Changing a minibinder against D-alanine–D-alanine ligase

Target, bacterial D-alanine–D-alanine ligase: MKKIRVGILFGGRSAEHEVSLQSAQNIIDAIDKDKYDVTLIGIDKQGQWHLNDKSQFLLNSNDPKLIALNKSGKNVMLIPGSPKQQLIHTADQGADAGMDVIFPVLHGSYGEDGTVQGLLKLANIPFVGAGVLGSAVGMDKDVMKRLLRDAGIPIASFKVYYGWEQDNMDFAGAVKELGLPLFVKPANMGSSVGVSKVRNEAEFMAAMKEAFRFDNKVLVEEFVPGREVECAVLGNDSPIASAVGEIIAQQDFYSYEAKYIDENGAVLEIPAKISPAASKEIQDIAIKAFKVLCCEGMARVDCFLTPENGVIVNEINTIPGFTRISMYPKLWEISGIAYSDLIDRLIQLALERHTREQRLQTSYAKT

Starting binder: GYRIFTLSLAAAINFLKAVRRADGDLDGVDDIDDVDEDEVVRALEREGYEVLESEQIGRTFRLLARRRR

Predicted starting complex, target first:
Amino acid sequence: MKKIRVGILFGGRSAEHEVSLQSAQNIIDAIDKDKYDVTLIGIDKQGQWHLNDKSQFLLNSNDPKLIALNKSGKNVMLIPGSPKQQLIHTADQGADAGMDVIFPVLHGSYGEDGTVQGLLKLANIPFVGAGVLGSAVGMDKDVMKRLLRDAGIPIASFKVYYGWEQDNMDFAGAVKELGLPLFVKPANMGSSVGVSKVRNEAEFMAAMKEAFRFDNKVLVEEFVPGREVECAVLGNDSPIASAVGEIIAQQDFYSYEAKYIDENGAVLEIPAKISPAASKEIQDIAIKAFKVLCCEGMARVDCFLTPENGVIVNEINTIPGFTRISMYPKLWEISGIAYSDLIDRLIQLALERHTREQRLQTSYAKT
Amino acid sequence: GYRIFTLSLAAAINFLKAVRRADGDLDGVDDIDDVDEDEVVRALEREGYEVLESEQIGRTFRLLARRRR
Repeated sequence: MKKIRVGILFGGRSAEHEVSLQSAQNIIDAIDKDKYDVTLIGIDKQGQWHLNDKSQFLLNSNDPKLIALNKSGKNVMLIPGSPKQQLIHTADQGADAGMDVIFPVLHGSYGEDGTVQGLLKLANIPFVGAGVLGSAVGMDKDVMKRLLRDAGIPIASFKVYYGWEQDNMDFAGAVKELGLPLFVKPANMGSSVGVSKVRNEAEFMAAMKEAFRFDNKVLVEEFVPGREVECAVLGNDSPIASAVGEIIAQQDFYSYEAKYIDENGAVLEIPAKISPAASKEIQDIAIKAFKVLCCEGMARVDCFLTPENGVIVNEINTIPGFTRISMYPKLWEISGIAYSDLIDRLIQLALERHTREQRLQTSYAKT
Repeated sequence: GYRIFTLSLAAAINFLKAVRRADGDLDGVDDIDDVDEDEVVRALEREGYEVLESEQIGRTFRLLARRRR
């Protein structure tokens, strides 16, 4: 009868702070309350941790434009290595009994890059999603693409530049190797941040300067013609793939709709209108990429489907959006895994991984 | 199949204005500077969709819909 204590860690510093708040609310509403007892840990935009009651963690919860994290909860800190008392109240040094597992719903930098995962690992708390390595590898496009290439998984050809190379970049050489147009991307940012399409040297120099504002490592990639497709992956040692979804190109809308959907809007088709053979290939590649990149629990693998039905992996998202109408949970829903069941499976996968890891010897001790 | 529409507030305002103008409902249309979720749902339904779920995340709208036959 003892419930599993789940800490939901949400909010954070990224531009996706509000998506994280909504995902936390949706998880609370859907989680099996007979099985799980929820603790809410909100991270504000300054990076401070707040322990809140689930009835009071959001301000203005009935007006989506004004929803904000309630910062009046107790400030807390995590104690590494203490499974019984993981959280200390900073004001009065009281402690909570702790959590059996953490569900981090933190997007972008400081959420998907291995940093939070490293903190949770040091605290010896099971957590949902990719571990330290899988998060870091999935986030860094250069390392990700090198690992995928080594495994024979198709990727867009690319070159890497470091900040110290800015005064010695060879545009003509890049064009000779990669063609035109080129895409310039920071290595460790979301796909839209600092991304520029370039067709000439002036655009290239401006795009590189802009990208280096966000990362000291920048990729230049070839253009890949094709349809943008996404596949969800779920599991540890034996992951499964969802149905495939598609991001619909703007020119395929009704003329009226296309006029008013701006570059920040999107239309997704679920399932994608592609052949069963293409679907199977994308699913197989998504599973292979997930394993090659050392991911566990969950990820969304984003690909191009070329006109020749080739599949090229573009990126992996280890903490995809988790609102009820986000692609990741909707792909599972149409695949036969309801949102509440998905949450349960993810928590169980975190617990299973932790148990497996606890059986491993980490010191050379006699006896 | 199903479609997920994601609209920024700016896109949703422009969409609502376009729907109002197509209906000949011009009173106050140029002054629209905000839109709520229900208005976006009704605008998408007018364009031939059945809206199954909707949500608003800050100033972004998401709608799960399918094309009416």

All structures and shifts in binding described here are computed predictions, not measurements.

Step 1. E53Q/L64E is expected to reduce affinity sharply. Binder E53 forms a salt bridge with target K330, and binder L64 grazes target I270, I325 and K330. The variant cannot be placed reliably on the target. Losing the bridge or putting a charge beside nonpolar residues could be responsible, and the starting binder remains the working design.

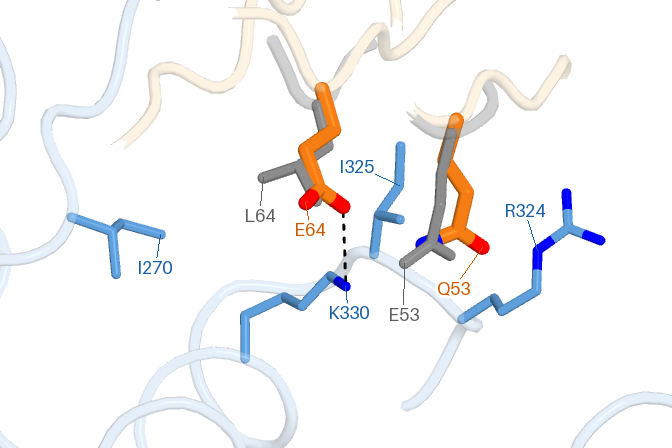
E53Q/L64E near target I270, I325 and K330, with old side chains gray, new ones orange and target residues blue. Only one of the repeated predictions is pictured each time, with dashes for its possible hydrogen bonds; the description keeps to bonds found in a majority of the models.

Step 2. With I4D, the binder is predicted to bind far more weakly. Its I4, in the first strand, makes a backbone hydrogen bond to target L268 and nestles against L268, I270, I325 and K330. Aspartate yields no dependable complex, probably because this largely greasy patch cannot compensate for burying a charge.

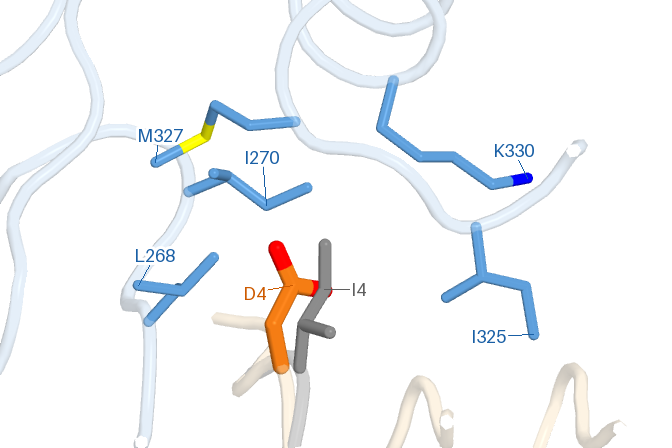
I4D, laid onto the earlier design's pose, with target L268, I270, I325 and K330.

Step 3. A22G/Q56F is expected to reduce affinity greatly. Binder A22, in the first helix, touches target Y256, while binder Q56, in the second strand, touches target P64. The variant's position is too uncertain to reveal new contacts. Glycine may loosen the helix, or phenylalanine may fit poorly.

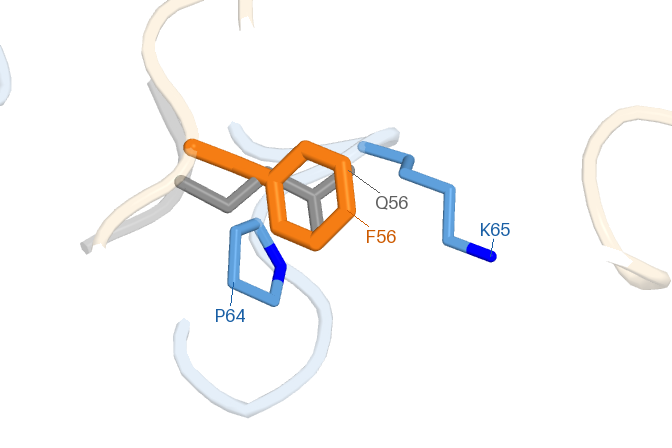
Q56F beside target P64 and K65.

Step 4. The F5Q/L44G variant is predicted to bind more weakly. Binder position 5 trades its contact with target V267 for one with F253, and position 44 loses a faint touch on target E257. Binder A18 also leaves target Y256. Both changes remove hydrophobic bulk, so either could be the cause.

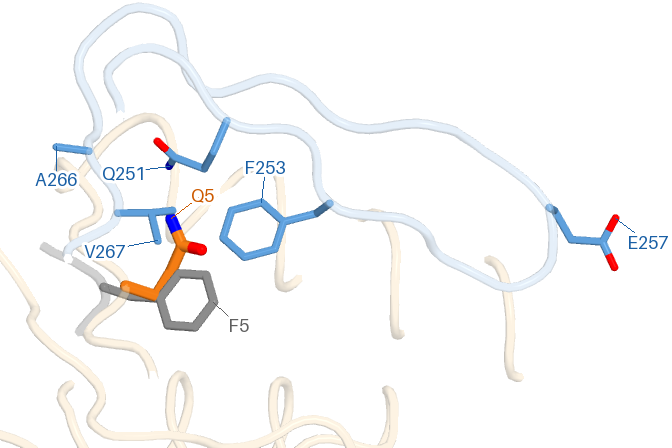
F5Q with target F253, E257, A266 and V267.

Step 5. T6V/E55M is expected to enhance affinity and becomes the working design. Binder V6 keeps the backbone hydrogen bond to target A266. In the second strand, E55 gives up a hydrogen bond to target T323, but methionine lies along Q22, T323, R324 and I325. Valine's preference for strands and methionine's flexible nonpolar chain may both help.

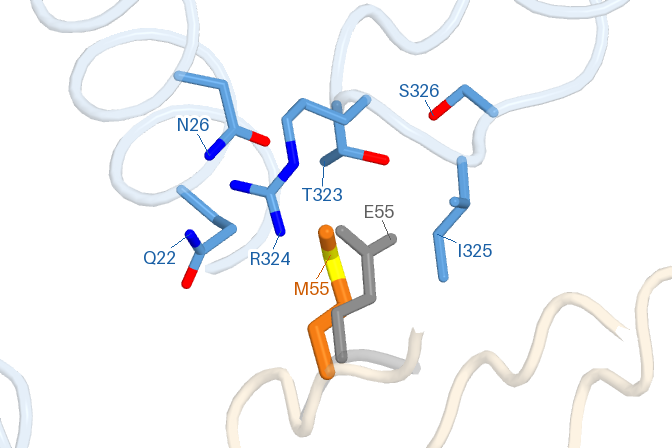
E55M among target Q22, T323, R324 and I325.

Step 6. Adding S8P gives a binder predicted to bind more tightly, and it is carried forward. Binder S8, at the end of the first strand, hydrogen-bonds to target N264, whereas proline simply rests against N264 and G265. Elsewhere, binder Y49 gains a hydrogen bond and R67 a salt bridge, both to target E257. Proline's rigidity may settle the binder into this arrangement.

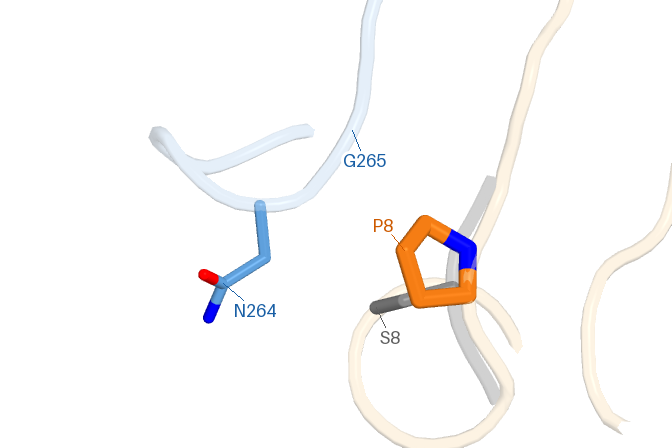
S8P next to target N264 and G265.

Step 7. R62I/L64K is expected to reduce affinity steeply. In the binder's third strand, I62 still touches target I325 but lacks arginine's hydrogen bond to its backbone. K64 loses leucine's contacts with target I325 and K330, and the salt bridge from binder D34 to target K65 disappears. As in step 1, a charge at position 64 is suspect but is not tested alone.

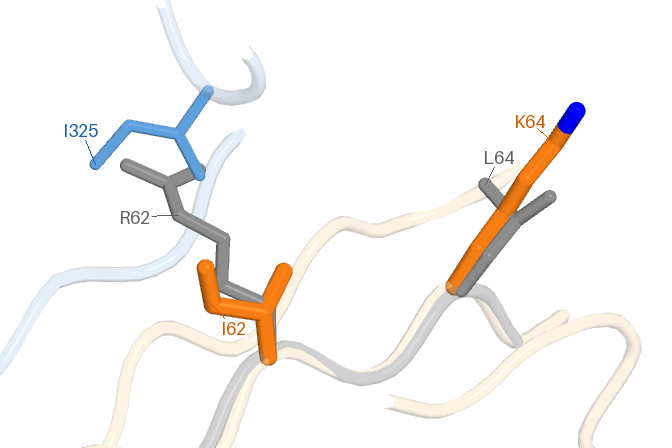
R62I/L64K near target I325, with the old binder laid onto the new pose.

Step 8. Y2K is predicted to make the binder bind more weakly. Lysine preserves the backbone hydrogen bond to target I270 but loses the tyrosine's packing against I270 and K330. This suggests that the side chain contributes something beyond the pairing of strands.

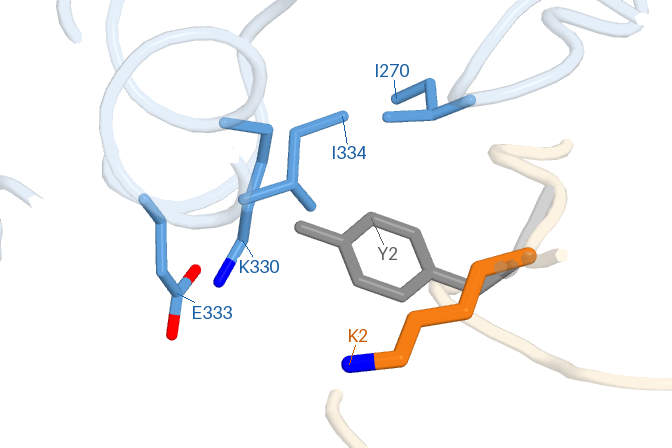
Y2K with target I270, K330, E333 and I334.

Step 9. M55V is expected to leave affinity about the same, and the working design keeps methionine. Binder V55 retains only the contact with target I325. Methionine's reach to target Q22, T323 and R324 therefore seems dispensable, at least when the replacement is nonpolar and suits a strand.

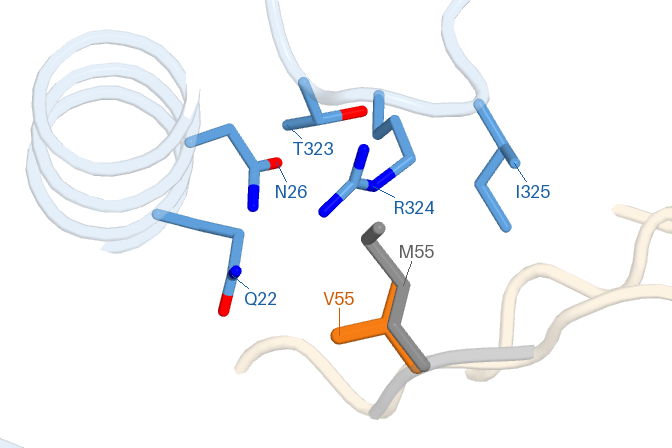
M55V facing target Q22, T323, R324 and I325.

Step 10. A18L/M55S is expected to reduce affinity. Binder A18 touches target Y260, but the larger leucine finds no lasting partner. Small, polar S55 only brushes target I325, and binder R62 loses its hydrogen bond to that residue's backbone. The two changes cannot be separated here.

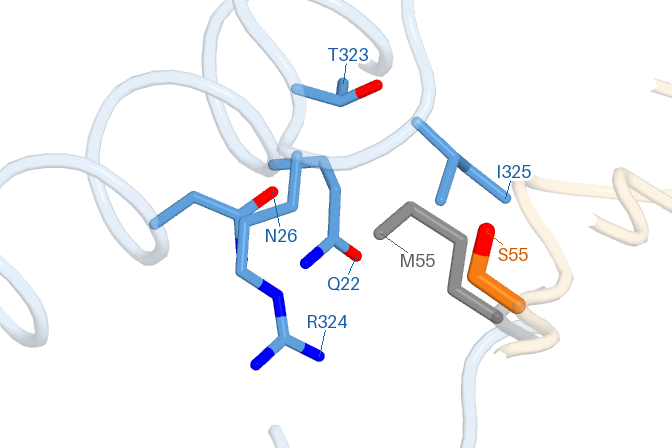
M55S facing target Q22, T323, R324 and I325.

Step 11. With M55P, the design is predicted to bind more weakly. Proline touches target I325, as valine does, yet binder R62 again loses its hydrogen bond. Proline lacks a backbone NH and may distort the second strand, where position 55 lies well inside.

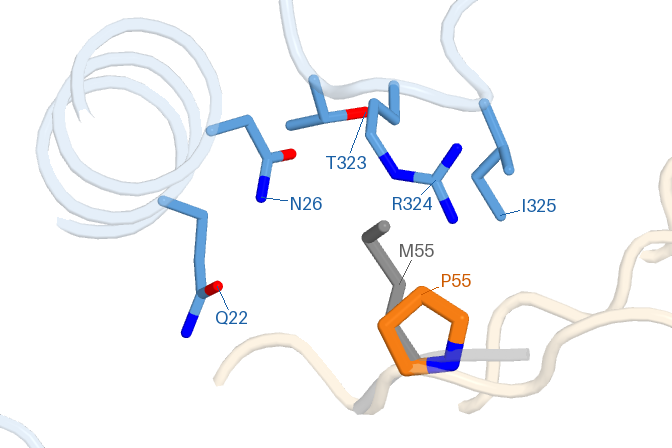
M55P facing target Q22, T323, R324 and I325.

Step 12. M55W is expected to reduce affinity by a wide margin. Tryptophan meets the same target residues as methionine, but the binder's D34, Y49 and R62 lose their links to target K65, E257 and I325, respectively. The bulky ring probably shifts the binder at the expense of other contacts.

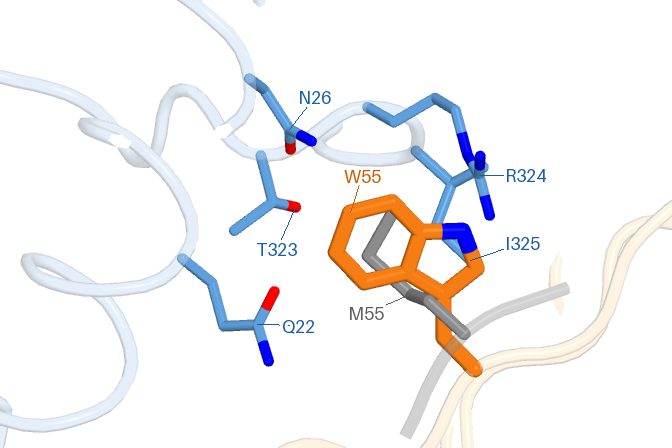
M55W facing target Q22, T323, R324 and I325.

Step 13. The F5L/R67S binder is predicted to bind more weakly. Its F5 lies against target I261 and V267, whereas leucine only skims E257 and A266. Serine at binder position 67 gives up the salt bridge to target E257. Either loss could explain the result.

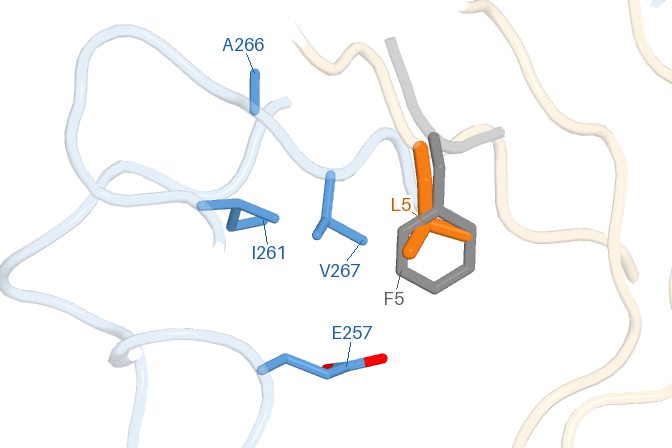
F5L with target E257, I261, A266 and V267.

Step 14. F15Y/R67V is expected to reduce affinity. Binder F15, in the first helix, touches target E257, and R67 pairs with its charge. Neither replacement holds a stable target contact, and binder Y49 loses its hydrogen bond to E257 too. Together with step 13, this points to a role for R67 without isolating it.

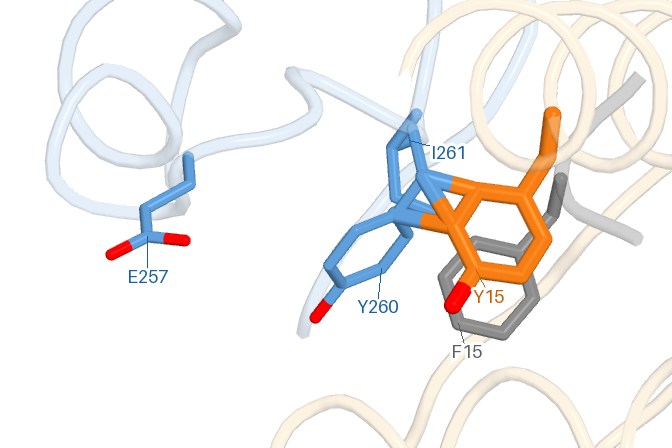
F15Y near target E257, Y260 and I261.

Step 15. After I57M, the binder is predicted to bind more weakly. Its I57, in the second strand, sits against target E18, V19 and Q22. Methionine keeps Q22 and reaches T323 but leaves E18 and V19. Although binder S54 and Q56 gain backbone hydrogen bonds, the branched isoleucine appears to fit better.

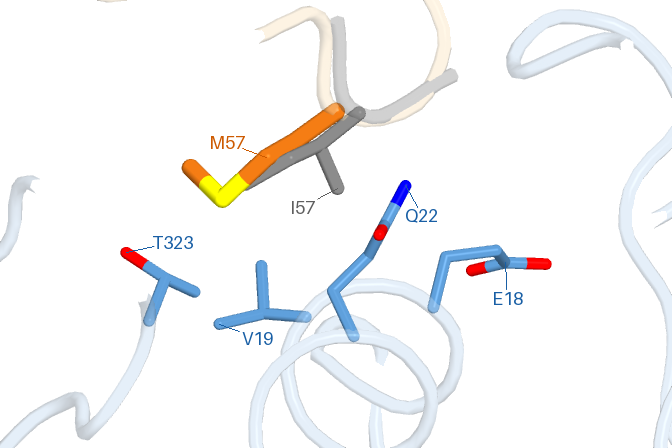
I57M with target E18, V19, Q22 and T323.

Step 16. G1S/A22P is expected to reduce affinity. Binder position 1 only grazes the target around I270 and P271 either way, and P22 adds a faint touch on target Y256. These contacts explain little. Proline may disturb the first helix, and the salt bridge from binder R67 to target E257 is lost.

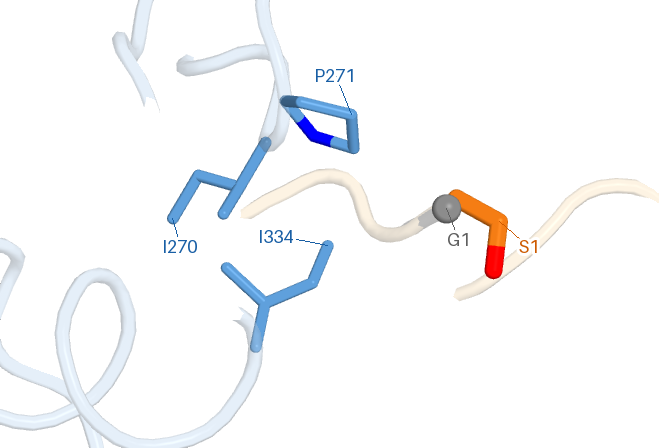
G1S near target I270, P271 and I334.

Step 17. The R3F/L64F variant is predicted to bind more tightly and becomes the working design. Binder position 3 gives up its salt bridge to target E269 and its contact with V267, laying a ring against E257 and E269 instead. Binder F64 touches target I325 and K330, as leucine does, while binder I4 regains I325 and N14 gains a hydrogen bond to target D262. Fuller nonpolar packing may explain the gain, though neither change can be credited alone.

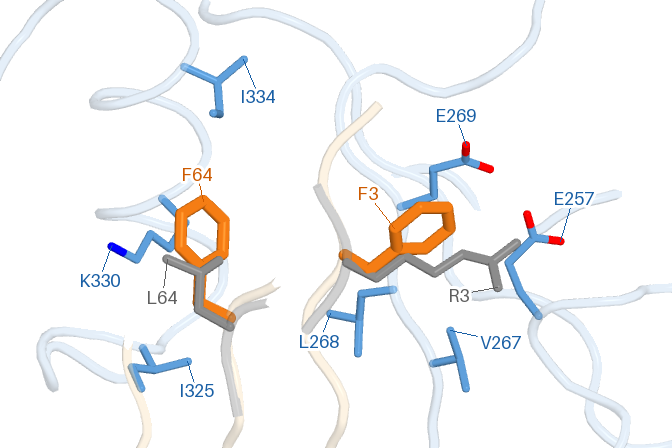
R3F/L64F with target E257, V267, E269, I325 and K330.

This last design is the best overall. It carries R3F, T6V, S8P, E55M and L64F, and is predicted to bind far more tightly than the start.

Final binder: GYFIFVLPLAAAINFLKAVRRADGDLDGVDDIDDVDEDEVVRALEREGYEVLESMQIGRTFRLFARRRR

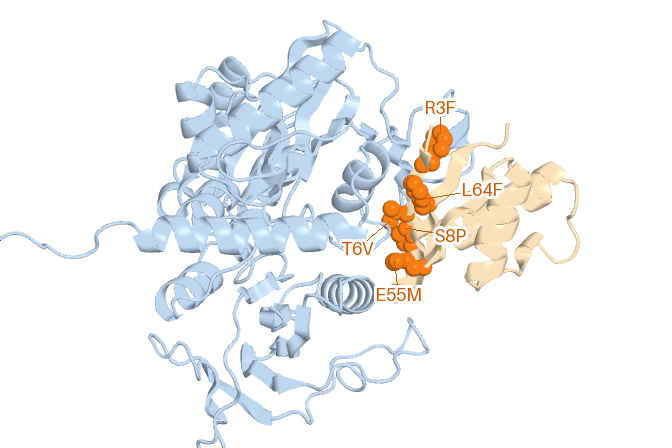
The final complex, with the target pale blue, the binder pale orange and side chains that differ from the start as orange spheres.

The predictions favor a binder whose first strand pairs through positions 2, 4 and 6 with the backbone of target I270, L268 and A266. They favor aromatic side chains at binder positions 2 and 5, with proline at 8 to end the strand. Binder I4 and a nonpolar residue at 64 cover the target patch around L268, I325 and K330. Phenylalanine at 3 and 64 and valine at 6 are supported only as parts of paired changes.

On the binder's second strand, the predictions favor methionine or valine at 55 against target I325, and isoleucine at 57 against target V19 and its neighbors. The best design also keeps polar links from binder D34 to target K65, E53 to K330, R62 to the I325 backbone and R67 to E257, though none is tested alone.

The changes to avoid are aspartate at binder position 4, lysine at 2, methionine at 57, and proline or tryptophan at 55. With less certainty, the predictions also disfavor a charge at 64, and glycine or proline at helix position 22.